# Mutating a minibinder against a peptidase domain protein

The target is the peptidase S24/S26A/S26B/S26C domain-containing protein from Oscillospiraceae.

Target sequence: MSEKVSLNDMAPVIRDALDNHGEVSFVSAGRSMLPLIRDRKDTITLVKPKKAIKPGDIVFYQRDNGQFVLHRVMFINSGAFVMRGDNQWDNEYNIRSDQIIGVLKSFERDGKVHNVTDSDYLMYVKFLSVIRFIRKTYYGFKSKVYKFVKYLVKR

Starting binder sequence: MKEIEPDSEALREVMERLREKYGEVKLAKYKPNYYLVAARDGNAFLVDKDGEILAHIKGYKGLWKQ

Predicted structure:
Amino acid sequence: MSEKVSLNDMAPVIRDALDNHGEVSFVSAGRSMLPLIRDRKDTITLVKPKKAIKPGDIVFYQRDNGQFVLHRVMFINSGAFVMRGDNQWDNEYNIRSDQIIGVLKSFERDGKVHNVTDSDYLMYVKFLSVIRFIRKTYYGFKSKVYKFVKYLVKR
Amino acid sequence: MKEIEPDSEALREVMERLREKYGEVKLAKYKPNYYLVAARDGNAFLVDKDGEILAHIKGYKGLWKQ
């Protein structure tokens, strides 16, 4: 069980680096971007958004409750961003552009750096869309099977 | 943010490791229990009191004249 630096402690460093047109790299925390980015194992590199953020981008942002989050933009609805982690089922709505701190440029896992422009990354994003559709169907079916089995087994 | 001298073995060790890779480095106190180690080339590192590198920053210019 690792007691690591909170993102709140790192936030001023991250903001300062990005505001000065630099980049910042640190070990990611959390399971919401699995399987792409592993909890407290993989390193992410963030830059300031220089182009309009589009669906498919991974962004670092701060929620109104102060939490810092690294999630994928699913779509944009009337100027507001809809986010979701690769390992999550539910969308997060109404994220404003002023809450976005940085955009993922690259990540490093197992000694290999992956840029968000790399073909292997783009293939992952392509399969992720398909996998999420299949997972939605699978988990919906699994949930029904579980409820049915639970009904048969109880008492 | 002002340059300081390392006051612990952990800080000296991390500075030496970074000096070997990045050349001359300066140390500054960032926050309680947090330090910044900055190289001349714009590489900088956020470290804790135990010498663990928490973040790597590129394009940092705060402790070096340019």

All structures and binding outcomes here are computed predictions, and none comes from a laboratory measurement.

## Ala55Phe

What does Ala55Phe do in the binder's fourth strand?

It is predicted to weaken binding greatly. The alanine only grazes the target's Met10, Val24, Ser25 and Phe26, and with phenylalanine the binder can no longer be placed reliably on the target. The rigid ring may not fit the available space, though there are no dependable contacts to confirm this. The starting design remains the parent.

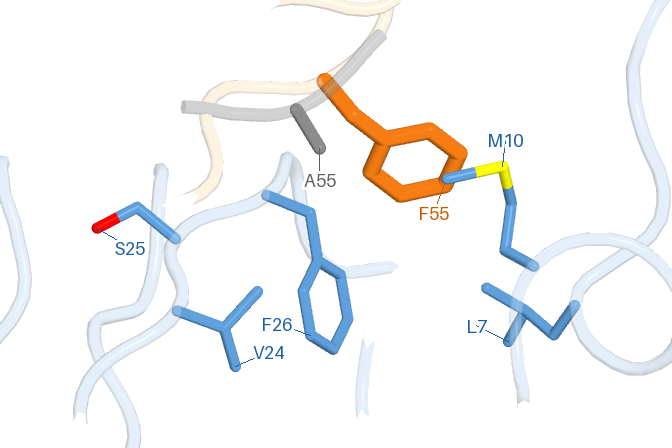
Ala55Phe, with the old side chain in gray, the new one in orange, and target residues including Met10, Val24 and Phe26 in blue. These views use one predicted model apiece and draw its polar contacts as dashes; some don't hold up in repeat predictions, and the text doesn't count them.

## Leu46Pro

How does Leu46Pro, in the third strand, fare?

Predicted affinity falls, and the candidate is set aside. Leucine rests against the target's Met10, whereas proline only brushes its Val13. The binder's Leu54 picks up contact with Met10, apparently without making up the loss. Proline also lacks a backbone NH and may disturb the strand.

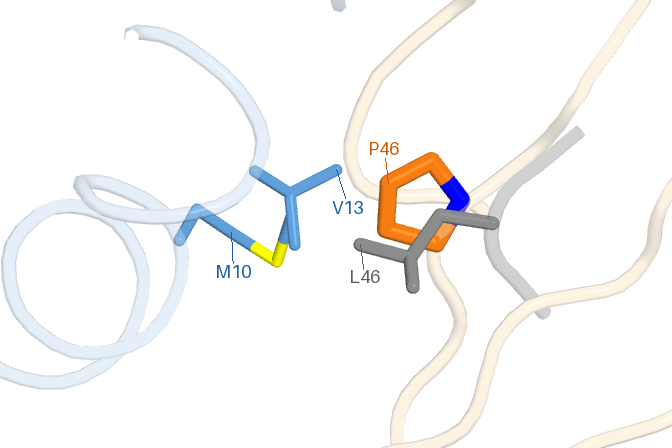
Leu46Pro, shown with target residues Met10 and Val13.

## Ile57Phe

What follows when Ile57Phe puts a ring in the fourth strand?

The mutation is predicted to diminish binding and is not kept. Isoleucine lies against the target's Val13, Ala17 and Val24, while phenylalanine meets Met10, Val13, Ile14 and Phe26 as the binder shifts position. The binder's Tyr60 gains contact with target Val13, but its Tyr34 and Lys58 lose packing, and its His56 loses a backbone hydrogen bond to target Ser25. The ring seems to reach hydrophobic surface at the expense of the surrounding fit.

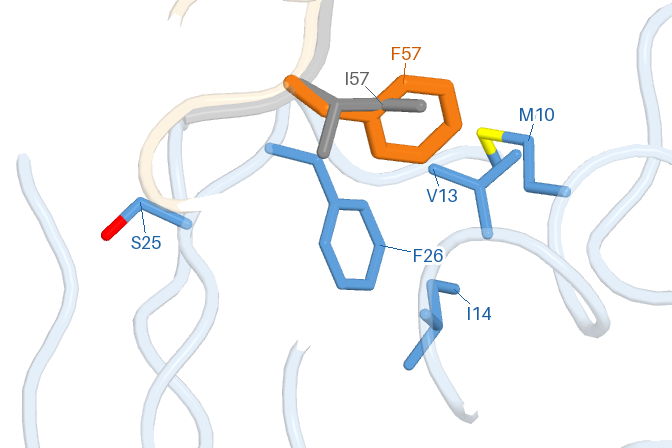
Ile57Phe, with the old binder laid onto the new pose beside target residues Met10, Val13, Ile14, Ser25 and Phe26.

## Lys58Arg

What comes of Lys58Arg, which exchanges one positive residue for another in the fourth strand?

Predicted affinity rises, and this candidate becomes the parent. Arginine keeps lysine's backbone hydrogen bond and salt bridge with the target's Glu23. It gives up packing against that residue but adds a hydrogen bond to target Ser25. Its broad guanidinium group probably helps by serving two polar partners at once.

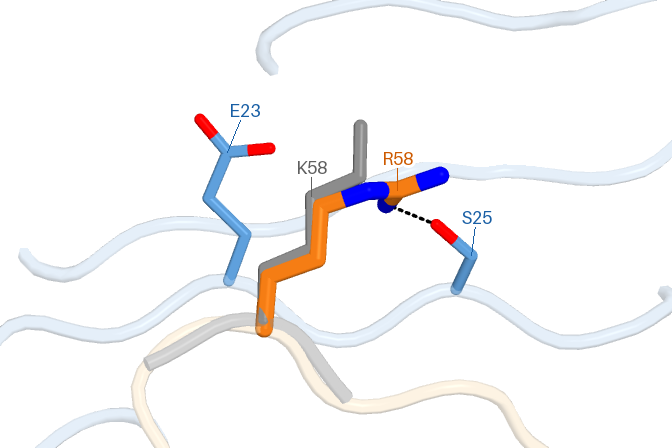
Lys58Arg beside the target's Glu23 and Ser25.

## His56Arg

How does the same strand respond to His56Arg?

Binding is predicted to weaken, so histidine stays. Both residues form a backbone hydrogen bond with the target's Ser25, but the binder's Arg58 now loses its own bond to that serine. Residues two apart on a strand point the same way, so the two arginines may crowd or repel each other.

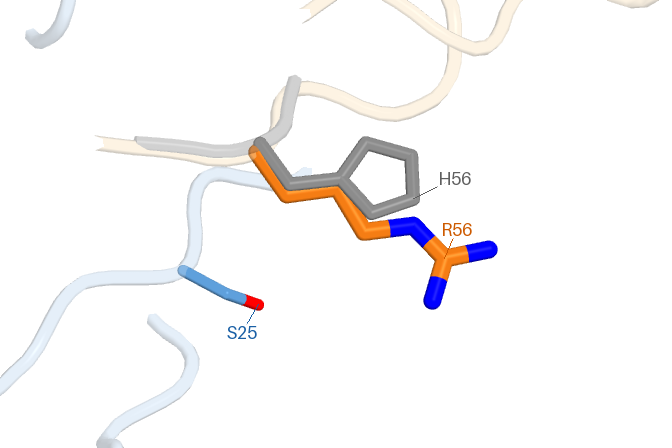
His56Arg, shown with the target's Ser25.

## Ala55Leu

What happens with Ala55Leu, also in the fourth strand?

It is predicted to boost binding, and it joins Lys58Arg in the parent. Where alanine hardly reached the target, leucine nestles against Met10, Val13, Ile14 and Phe26. Elsewhere, the binder's Tyr30 and Ile57 lose packing with target Pro12 and Val13, respectively. Leucine appears large enough to fill this hydrophobic patch, yet adaptable enough to fit where phenylalanine does not.

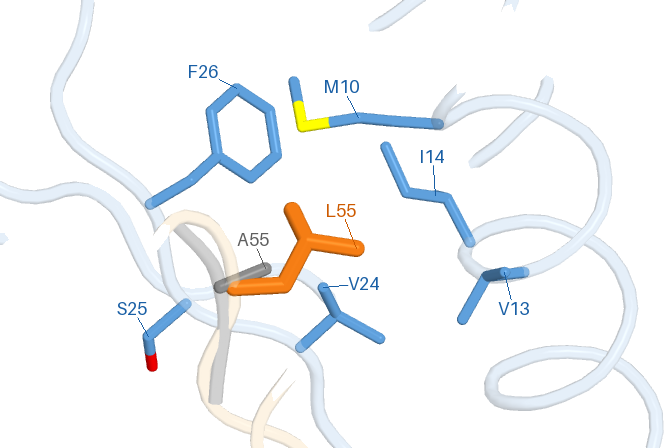
Ala55Leu among target residues Met10, Val13, Ile14, Val24, Ser25 and Phe26.

## Leu54Phe

What is the effect of Leu54Phe, one position earlier?

Predicted affinity falls, and the parent is unchanged. Either side chain contacts the target's Val5 and Met10. With the ring present, the binder's Arg58 gains a hydrogen bond to target Thr45, but its Leu46 no longer packs against Met10. The added bulk may displace a neighbor while finding no new partner of its own.

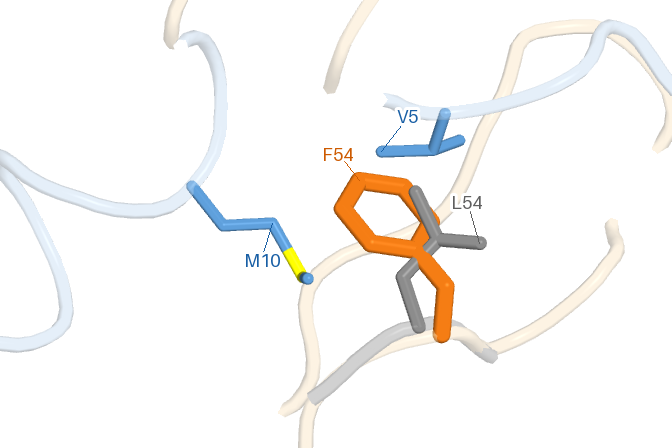
Leu54Phe next to the target's Val5 and Met10.

## Lys61Tyr

How does Lys61Tyr, in a binder loop, turn out?

This candidate is predicted to bind more weakly and is dropped. Neither lysine nor tyrosine makes a lasting contact with the target, so the contacts do not explain the result.

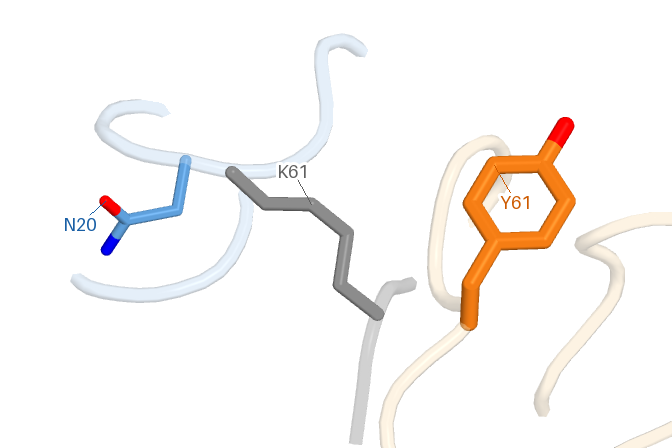
Lys61Tyr, shown with the target's Asn20.

## Tyr30Arg

What does Tyr30Arg bring to the first strand?

It is predicted to strengthen binding and is carried forward with Ala55Leu and Lys58Arg. In the parent, tyrosine hydrogen-bonds to the backbone of target Asp9 and leans on Val13, while arginine has no consistent target partner.

The gains appear elsewhere. The binder's Asn33 forms hydrogen bonds to the target's Lys4 backbone and to Asp9, and the binder's Leu36 settles against Val13. Removing the tyrosine may let these residues approach more closely, although whether arginine itself matters is unclear.

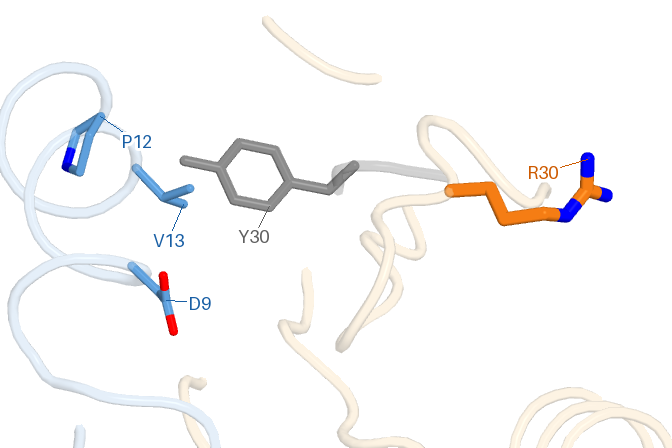
Tyr30Arg with target residues Asp9, Pro12 and Val13.

## Leu36Phe

Where does Leu36Phe, in the second strand, leave the binder?

Predicted affinity falls sharply, and leucine is retained. Phenylalanine still touches the target's Val13, but binder Asn33 loses its hydrogen bond to target Asp9, and binder Leu54 loses its packing with target Met10. The larger side chain may act as a wedge between the two surfaces.

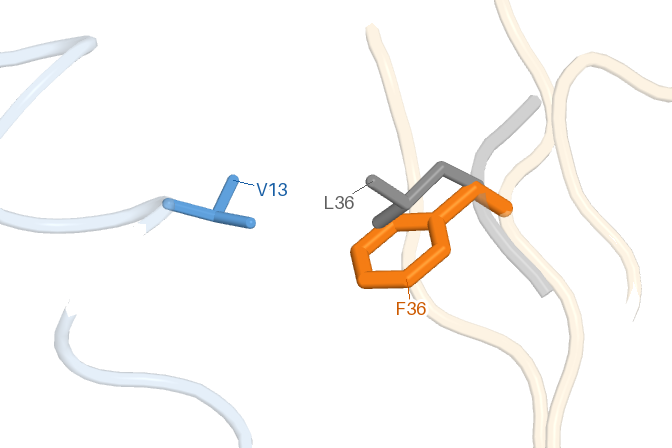
Leu36Phe beside the target's Val13.

## Leu36His

What about Leu36His at the same position?

It is predicted to diminish binding and is not adopted. Histidine only skims the target's Val13, and binder Asn33 loses its bonds to target Lys4 and Asp9. The binder's Leu55 also trades contact with target Met10 for Val24. A polar ring is probably a poor partner for valine, and both mutations here suggest that an aliphatic shape fits better than a flat one.

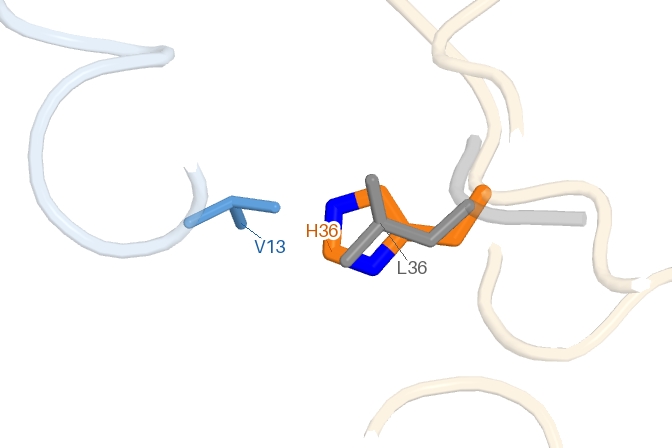
Leu36His, shown with the target's Val13.

## Ile57Asn

How does Ile57Asn, which places an amide in the fourth strand, affect the design?

Binding is predicted to weaken severely, and the parent stands. Its isoleucine sits against the target's Ala17 and Val24, whereas the candidate has no trustworthy bound arrangement. Asparagine is similar in size but polar, so the likely cost is the loss of hydrophobic contact on a surface that offers an amide little in return.

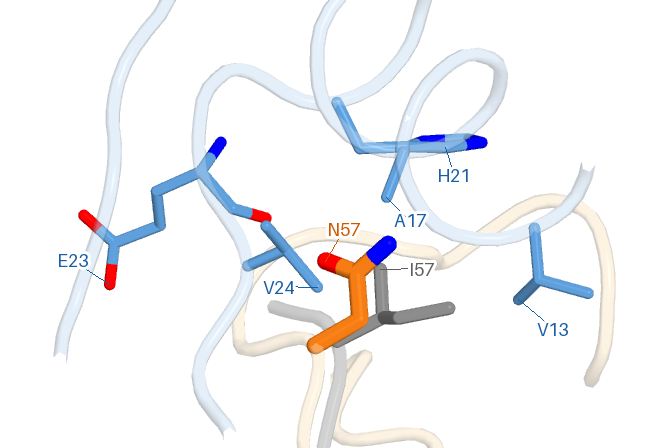
Ile57Asn with target residues Val13, Ala17, His21, Glu23 and Val24.

## Asn33Ser

What happens when Asn33Ser shortens a loop side chain?

Predicted affinity is essentially unchanged, and the parent keeps asparagine. Serine gives up the hydrogen bonds to the target's Lys4 backbone and Asp9, making only glancing contact with Val5 and Asp9. Meanwhile, binder Leu46 gains packing with target Val13. Either this compensates, or the bonds contribute little, so their loss in other candidates should be read cautiously.

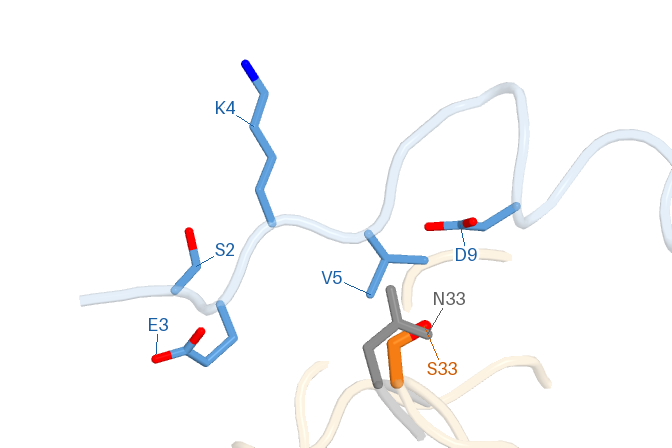
Asn33Ser near the target's Ser2, Glu3, Lys4, Val5 and Asp9.

## Tyr34Val

What does Tyr34Val do in the second strand?

It is predicted to diminish binding greatly and is discarded. Tyrosine spans the target's Val5 and Asp9, while valine reaches only Val5. The binder's Asn33 loses its hydrogen bonds, and its Leu36 gives way to Arg30 and Leu46 against target Val13. Binder Leu55 also gains contact with target Val24. Valine suits strands well, so the trouble more likely lies in losing the ring's reach and the arrangement it supports.

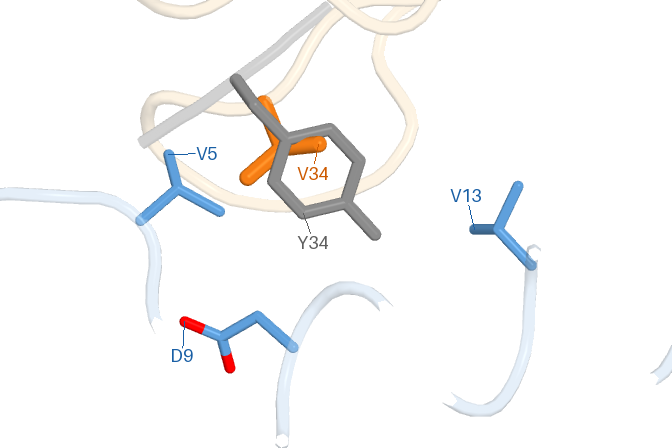
Tyr34Val with the target's Val5, Asp9 and Val13.

## Ile57Trp

How does the fourth strand take to Ile57Trp?

Predicted affinity falls steeply, so isoleucine stays. Tryptophan keeps contact with the target's Ala17 and Val24 and adds Val13 and His21. Binder Gly59 gains a backbone hydrogen bond to that histidine, and the binder's Leu46 and Leu55 gain packing.

However, the binder's Asn33, Tyr34 and Leu36 lose their respective contacts with target Lys4, Val5 and Val13. The large indole may improve local coverage while prying another part of the interface away.

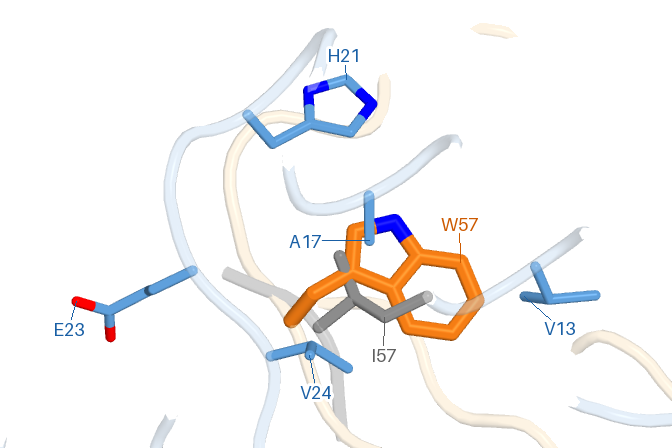
Ile57Trp among target residues Val13, Ala17, His21, Glu23 and Val24.

## Lys31Leu

What results from Lys31Leu in the first strand?

The mutation is predicted to weaken binding and is left out. Neither residue holds a stable contact with the target, yet binder Asn33 loses its hydrogen bonds and binder Leu36 its packing against target Val13, while binder Leu55 gains contact with target Val24. The effect seems indirect, and the contacts do not reveal its cause.

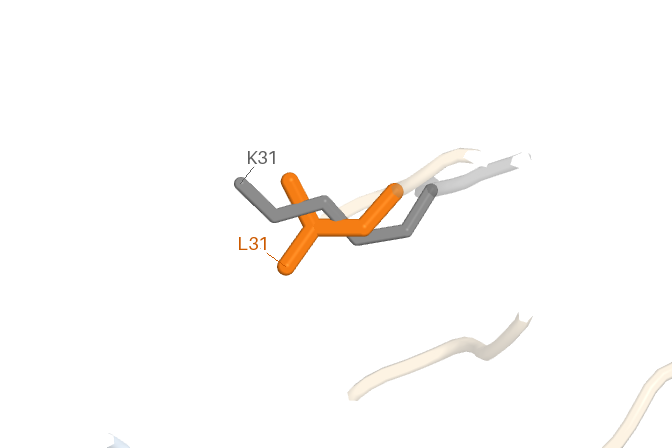
Lys31Leu, with no target residue close enough to be drawn.

## Tyr30Arg, Ala55Leu and Lys58Arg together

The best design overall carries Tyr30Arg, Ala55Leu and Lys58Arg. It is predicted to bind far more strongly than the starting design, and its interface is modelled with confidence.

Final binder sequence: MKEIEPDSEALREVMERLREKYGEVKLAKRKPNYYLVAARDGNAFLVDKDGEILLHIRGYKGLWKQ

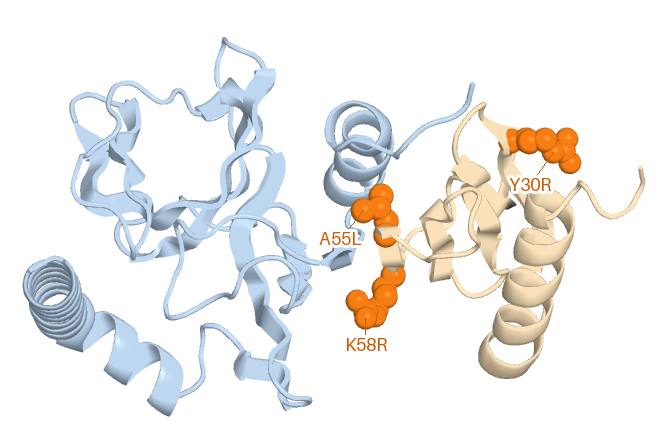
The whole final complex, with the target in pale blue, the binder in pale orange, and the side chains that differ from the start as orange spheres.

What does this target want from a binder?

The predictions favor a strand that pairs with the target's own, through backbone hydrogen bonds from binder His56 and Arg58 to target Ser25 and Glu23. Arginine is preferred to lysine at binder position 58, where it can also reach Ser25, and histidine is preferred to arginine at 56.

Beside this pairing, they favor medium-sized aliphatic side chains. The binder's Leu55 covers target Met10, Val13, Ile14 and Phe26, and its Ile57 covers Ala17 and Val24. Leucines at binder positions 36, 46 and 54 complete the packing around target Val5, Met10 and Val13. Tyrosine is favored over valine at binder position 34, but arginine over tyrosine at 30, and either asparagine or serine serves at 33. The binder's Tyr60 hydrogen-bonds to target Asp16 and contacts Ala17 and Asn20, though no candidate tests its importance.

The predictions disfavor rings at binder positions 36, 54, 55 and 57, even when they add contacts, as well as asparagine at 57 and proline at 46. They also favor keeping Lys31 and Lys61 over the replacements tried, although neither binder lysine makes steady contact with the target.